A phenylalanine in the middle of a hydrophobic N-terminal helix is the landmark of this site on the target, an outer membrane beta-barrel protein from Bacteroidales. The structures and binding effects described here may be plausible, but all were computed and none measured.

Target sequence: MKKTVFLLLMVFGCAMANAQDWNFGGDSYETKRNNFGIELGVGGTGDITVDLGIKWQTNLHENIAWDVITLKALADVENDLGKSCTGQLMTGLRLLSPDFSGMAIYANARAGYAHNFDSSNGGFAFEAGAGVNVTRHIYLGYAYNQFKLDDVKVKYHAFRVGFLF

Starting minibinder, 90 residues: SNEEEIEKVIQFAKNLLMQLEMEAKKLMKKLEEEGDEETLEKVKKVVAKMSEKMNETIRELEAMRGGSPEEARMHMKMTIVELFMMIVAQ

Predicted starting complex, target first:
Amino acid sequence: MKKTVFLLLMVFGCAMANAQDWNFGGDSYETKRNNFGIELGVGGTGDITVDLGIKWQTNLHENIAWDVITLKALADVENDLGKSCTGQLMTGLRLLSPDFSGMAIYANARAGYAHNFDSSNGGFAFEAGAGVNVTRHIYLGYAYNQFKLDDVKVKYHAFRVGFLF
Amino acid sequence: SNEEEIEKVIQFAKNLLMQLEMEAKKLMKKLEEEGDEETLEKVKKVVAKMSEKMNETIRELEAMRGGSPEEARMHMKMTIVELFMMIVAQ
Repeated sequence: MKKTVFLLLMVFGCAMANAQDWNFGGDSYETKRNNFGIELGVGGTGDITVDLGIKWQTNLHENIAWDVITLKALADVENDLGKSCTGQLMTGLRLLSPDFSGMAIYANARAGYAHNFDSSNGGFAFEAGAGVNVTRHIYLGYAYNQFKLDDVKVKYHAFRVGFLF
Repeated sequence: SNEEEIEKVIQFAKNLLMQLEMEAKKLMKKLEEEGDEETLEKVKKVVAKMSEKMNETIRELEAMRGGSPEEARMHMKMTIVELFMMIVAQ
């Protein structure tokens, strides 16, 4: 992550948190317990990597959600390994800041298994990310993903857009 | 009332702009003291674009008075998305 981006995200996060001086009365937050999710990612290192995921998310607490299962498919346009369909199956946790005007800062970590159907191999997969729930239904963020195909470690960074239903 | 709800969105937007400018000034001062001129110039440019967008949004929200609070809230949320995109596009 570039120094400029990191520092500006800190400024933005602090500004959002401090601007939450709103008094709407009642503190009831109604959140849907179970959500179907669709997320997209675009990024990579040098080459363009695209991912598409679907997930089942369960809200355990107003500040904690469980990504019960995430099924992700990814492709790398210029890499021969990336041209093959690589799938990931992961579970993880999602932490949310206190709600501010229907928004929240999130951080998440997911882990599981990756499989490449062309080379018929796979291994451990891990993803960590952070960003903002702009609404209860839309989030934007950054993700780091790494996984093994036998002895080969594959990594990518992605800008993430997600939709919760 | 609808008018009260839209005024709350407008007040949030004004508070966000004020906080953004305050936090950005703190960062710029720190970068200046560290002598990191490259980062300082990039931060100044992005903050200026963010402030411009926020002022535009405030004018647009003020023009939404007497309308739908849901539309005003969506507009503010989309502005927040746009601000985030300005940062990550660096």

In the starting model, target Phe12 lay against binder Met50, Leu83 and Ile87. The first of the binder's three helices followed the target helix from Leu7 to Ala19, while binder Glu34 and Asp36 formed salt bridges with target Lys3.

## Leucine 83 to valine

Changing binder leucine 83 to valine left predicted affinity about the same, so the starting design remained the incumbent. Both side chains reached target Phe12 from helix 3, and the mutant added contacts from binder Leu20 to target Phe12 and Ala15. A shorter hydrophobic group apparently sufficed.

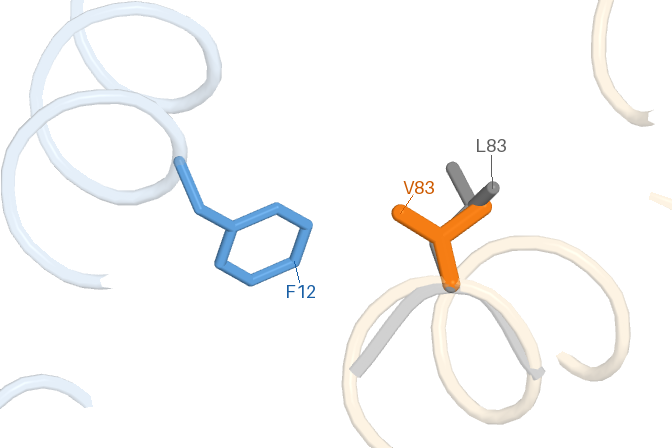
Leucine 83 to valine beside target Phe12, with the old binder overlaid on the new pose, the old side chain gray, the new one orange and the target blue. These views use one predicted model apiece and draw its polar contacts as dashes; the description keeps to bonds found in a majority of the models.

## Methionine 78 to leucine

The calculation was indifferent to replacing binder methionine 78 with leucine, and the substitution was dropped. Neither residue at this helix 3 position stayed in contact with the target.

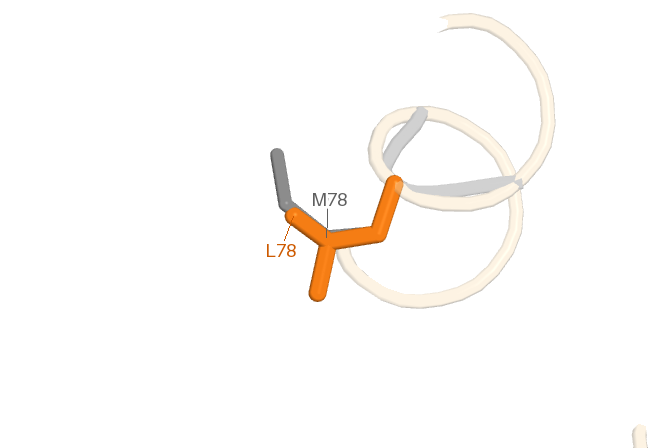
Methionine 78 to leucine, old binder overlaid on the new pose, with no target residue near enough to draw.

## Alanine 24 to glycine

Binder alanine 24 to glycine came out level in the prediction and was not kept. This helix 1 position only grazed target Val11 either way. Binder Asn15 picked up target Trp22, and binder Leu20 met target Phe12 and Ala15, without a net benefit.

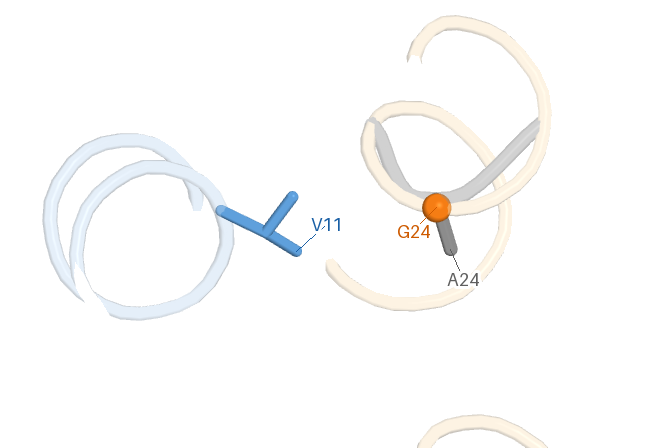
Alanine 24 to glycine near target Val11, old binder overlaid on the new pose.

## Leucine 16 to valine

Predicted affinity hardly moved on changing binder leucine 16 to valine, so leucine stayed. From helix 1, it had covered target Ala15, Met16 and Ala19. The shorter valine lost Ala15, but binder Phe12 gained contact with target Met16, perhaps compensating.

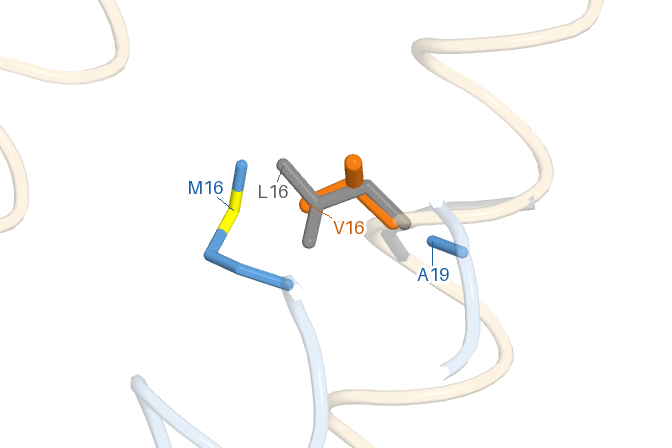
Leucine 16 to valine with target Met16 and Ala19.

## Leucine 27 to isoleucine

Binder leucine 27 to isoleucine was neither favored nor disfavored by the calculation, and the incumbent stood. Both isomers rested against target Leu7 and Val11 from helix 1, preserving the hydrophobic pairing. Binder Leu31 also reached target Leu7 in the mutant.

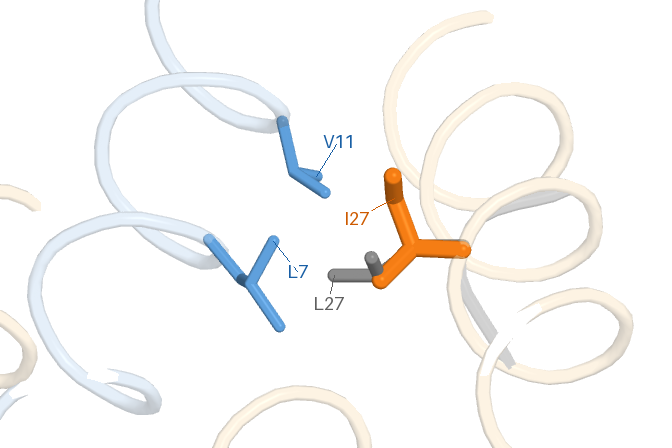
Leucine 27 to isoleucine with target Leu7 and Val11.

## Phenylalanine 84 to tyrosine

Binder phenylalanine 84 to tyrosine came out ahead in the prediction, and this mutant became the incumbent. The phenylalanine, on helix 3, had only brushed target Leu9 and Phe12. Tyrosine settled against target Leu9 and the strand residue Leu140, and hydrogen-bonded to the backbone of target Gly141. Its hydroxyl probably anchored the ring between the target's helix and sheet.

Farther away, binder Val9 met target Phe24, and binder Lys77 bonded to the backbone of target Ser101. Binder Glu70 also came near target Asp27, a potentially repulsive pairing.

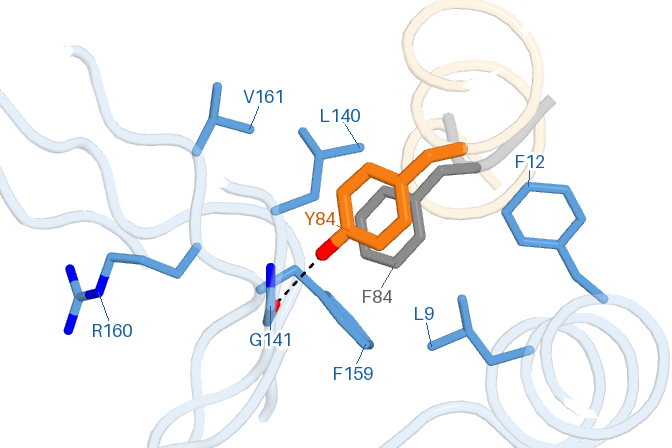
Phenylalanine 84 to tyrosine among target residues including Leu9, Phe12, Leu140 and Gly141.

## Lysine 77 to glutamine

Predicted affinity was higher with binder lysine 77 changed to glutamine, which joined Tyr84 in the incumbent. The helix 3 lysine had lain against target Phe24, Val134 and Thr135 while bonding to the Ser101 backbone. Glutamine bonded to the backbones of target Ser101 and Gly102 and nestled against Met103 and Val134. An amide both donates and accepts hydrogen bonds, which may suit this loop better than lysine's donor-only tip.

Binder Phe12 also gained target Met16 and Phe100, and binder Asn15 bonded to the backbone of target Ala19. Binder Val9 and Phe12 left target Phe24, and binder Glu70 parted from target Asp27, so the benefit may not have been purely local.

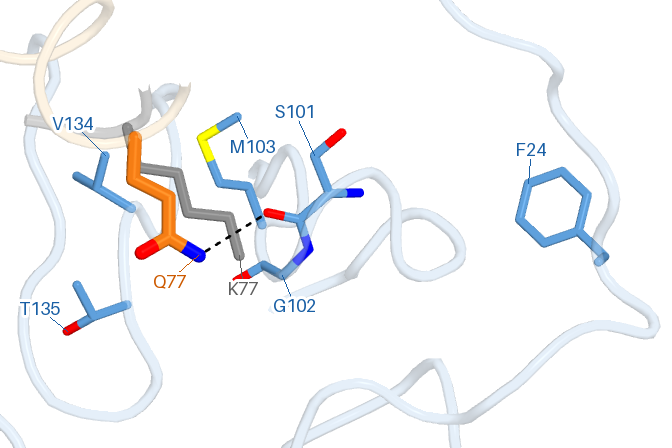
Lysine 77 to glutamine with target Phe24, Ser101, Gly102, Met103, Val134 and Thr135.

## Valine 9 to threonine

The calculation favored binder valine 9 to threonine, and it too was carried forward. Valine, on helix 1, had scarcely reached target Ser101, whereas threonine hydrogen-bonded to it. Trading a methyl for a hydroxyl preserves the branched shape and likely gave the serine a more suitable neighbor. Binder Gln77 also gained a bond to the backbone of target Val134.

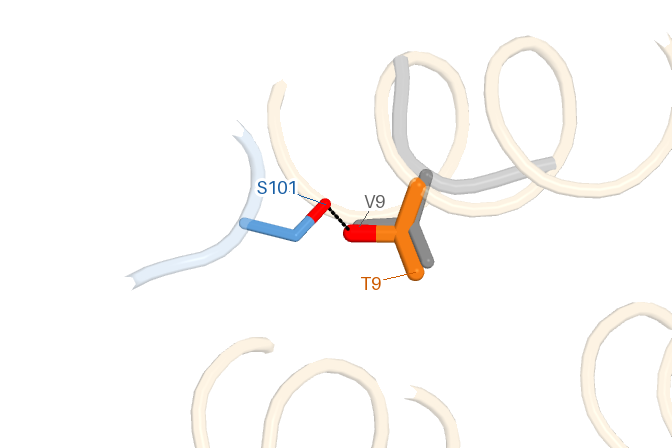
Valine 9 to threonine beside target Ser101.

## Tyrosine 84 to phenylalanine

Reverting binder tyrosine 84 to phenylalanine made predicted affinity much lower, so tyrosine was retained. The ring still touched target Leu9 and Leu140, but lost its contact with Gly141 and the hydrogen bonds that the incumbent made to the backbones of target Gly141 and Arg160. Since these residues differ only by a hydroxyl, the results in both directions point to that group's importance.

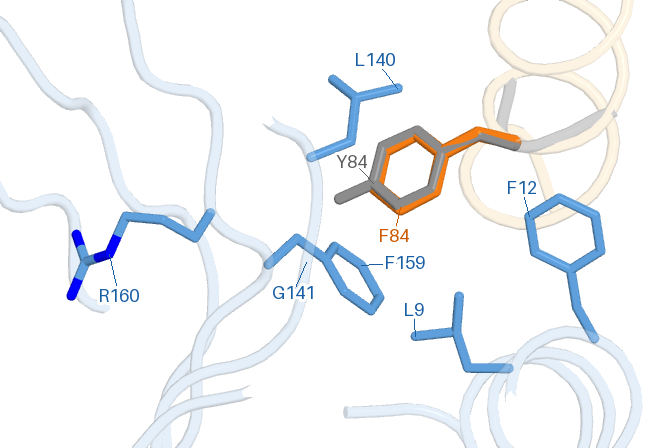
Tyrosine 84 to phenylalanine among target residues including Leu9, Leu140, Gly141 and Arg160.

## Isoleucine 87 to tryptophan

Binder isoleucine 87 to tryptophan came out far behind in the prediction and was discarded. Isoleucine, late in helix 3, had fitted against target Val5, Leu8, Leu9 and Phe12. Tryptophan gave up Phe12 while reaching target Tyr142 and Phe159 and bonding to the Val5 backbone.

Meanwhile, binder Met50 lost target Phe12, and binder Tyr84 lost target Leu9. The bulky indole plausibly disturbed the fit around the target helix, at a cost its new contacts could not repay.

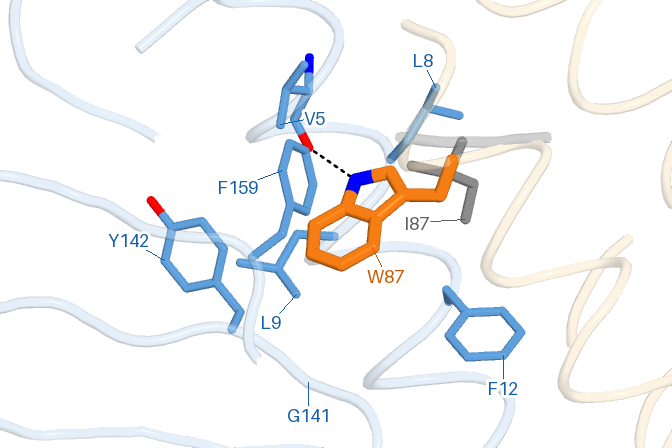
Isoleucine 87 to tryptophan among target residues including Val5, Leu8, Leu9, Phe12, Tyr142 and Phe159.

## Leucine 27 to alanine

Trimming binder leucine 27 to alanine made little difference to the calculation, and the incumbent held. Alanine lost target Leu7 and only skimmed Val11, but binder Leu31 met target Leu7 and binder Thr39 met target Thr4. Together with the isoleucine mutant, this suggests a tolerant position whose neighbors can cover for it.

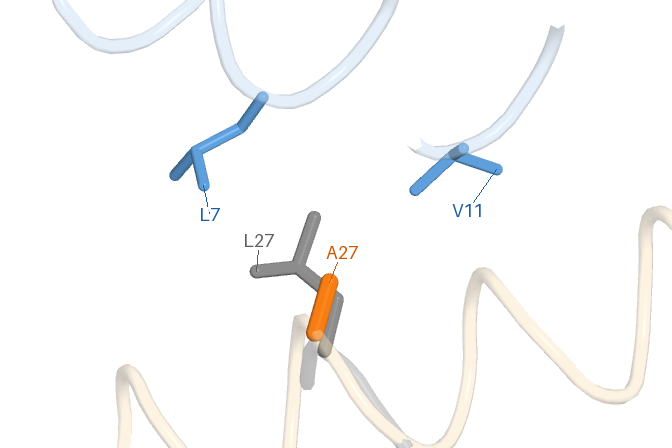
Leucine 27 to alanine with target Leu7 and Val11.

## Histidine 75 to alanine

Binder histidine 75 to alanine roughly tied with the incumbent in the prediction and was set aside. Neither residue engaged the target consistently from this part of helix 3. Binder Gln77 lost its bond to the backbone of target Ser101, at no evident cost.

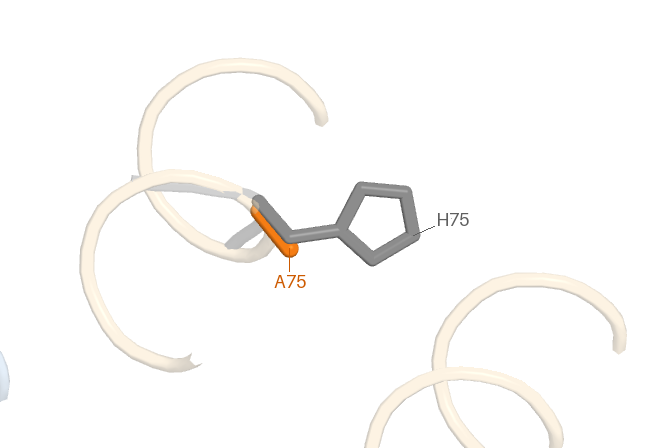
Histidine 75 to alanine, with no target residue close enough to show.

## Methionine 28 to isoleucine

With binder methionine 28 changed to isoleucine, predicted affinity was essentially unchanged, and methionine stayed. This helix 1 position made no lasting target contact in either form, although binder Phe12 gained target Met103 in the mutant.

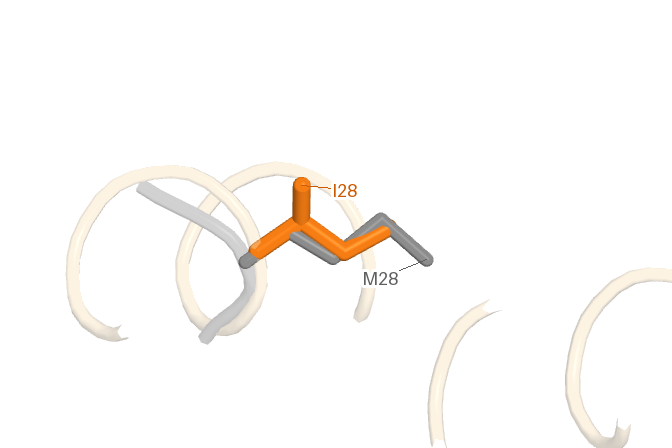
Methionine 28 to isoleucine, with no target residue within drawing range.

## Arginine 73 to isoleucine

The calculation showed no real preference when binder arginine 73 went to isoleucine, so arginine remained. Both leaned on target Ser101 from helix 3, suggesting that this contact did not need a positive charge.

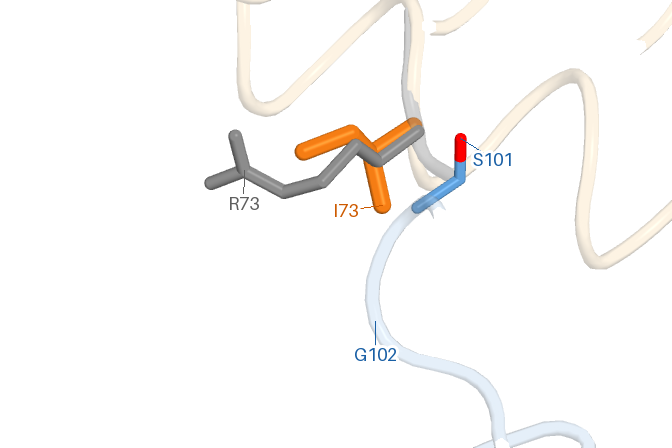
Arginine 73 to isoleucine near target Ser101 and Gly102.

## Glutamine 90 to glutamate

Binder glutamine 90 to glutamate was strongly disfavored by the calculation and was not adopted. This C-terminal residue kept its backbone hydrogen bond with target Lys2, so its own contacts do not explain the result. Binder Tyr84 did lose its bond to the backbone of target Arg160. The added negative charge may have shifted the pose, but that link is uncertain.

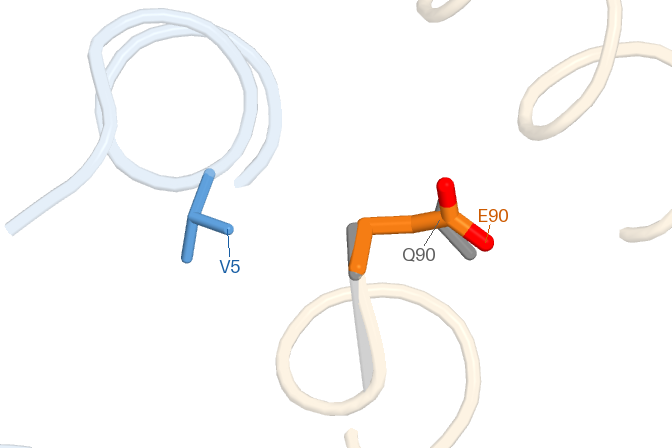
Glutamine 90 to glutamate near target Val5.

## What this target wants

The best design combined phenylalanine 84 to tyrosine, lysine 77 to glutamine and valine 9 to threonine. It came out far ahead of the start in the prediction, with a confidently modelled interface.

Final sequence: SNEEEIEKTIQFAKNLLMQLEMEAKKLMKKLEEEGDEETLEKVKKVVAKMSEKMNETIRELEAMRGGSPEEARMHMQMTIVELYMMIVAQ

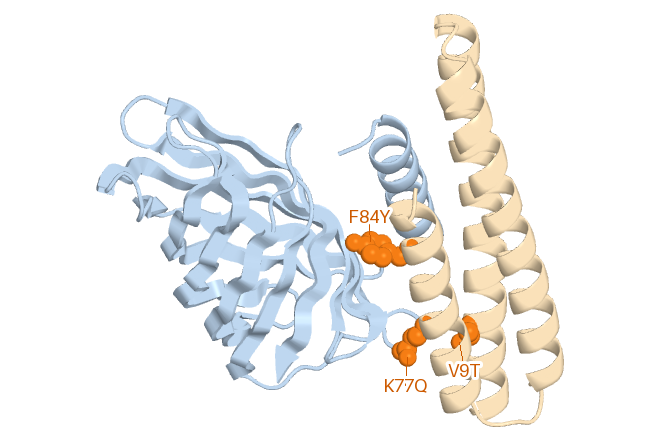
The whole final complex, with the target pale blue, the binder pale orange and the side chains that differ from the start as orange spheres.

The predictions favor a binder that cradles the target's N-terminal helix in hydrophobic side chains. Binder Met50, Ile80, Leu83 and Ile87 surrounded target Phe12, while binder Phe12 and Leu16 covered target Met16 and Ala19. Binder Glu34 and Asp36 still paired with target Lys3, although their contribution went untested.

The predicted gains came from neutral polar groups facing the neighboring strands and loop. Binder position 84 did best with a hydroxyl-bearing ring that reached the backbone of target Gly141 and Arg160. Position 77 preferred an amide for the backbone of target Ser101, Gly102 and Val134, and position 9 a small hydroxyl side chain for target Ser101.

Binder positions 16, 24, 27, 28, 73, 75, 78 and 83 tolerated the substitutions tried, without benefit. The calculations argue against removing the hydroxyl at 84, crowding 87 with tryptophan, or replacing the neutral glutamine at 90 with glutamate.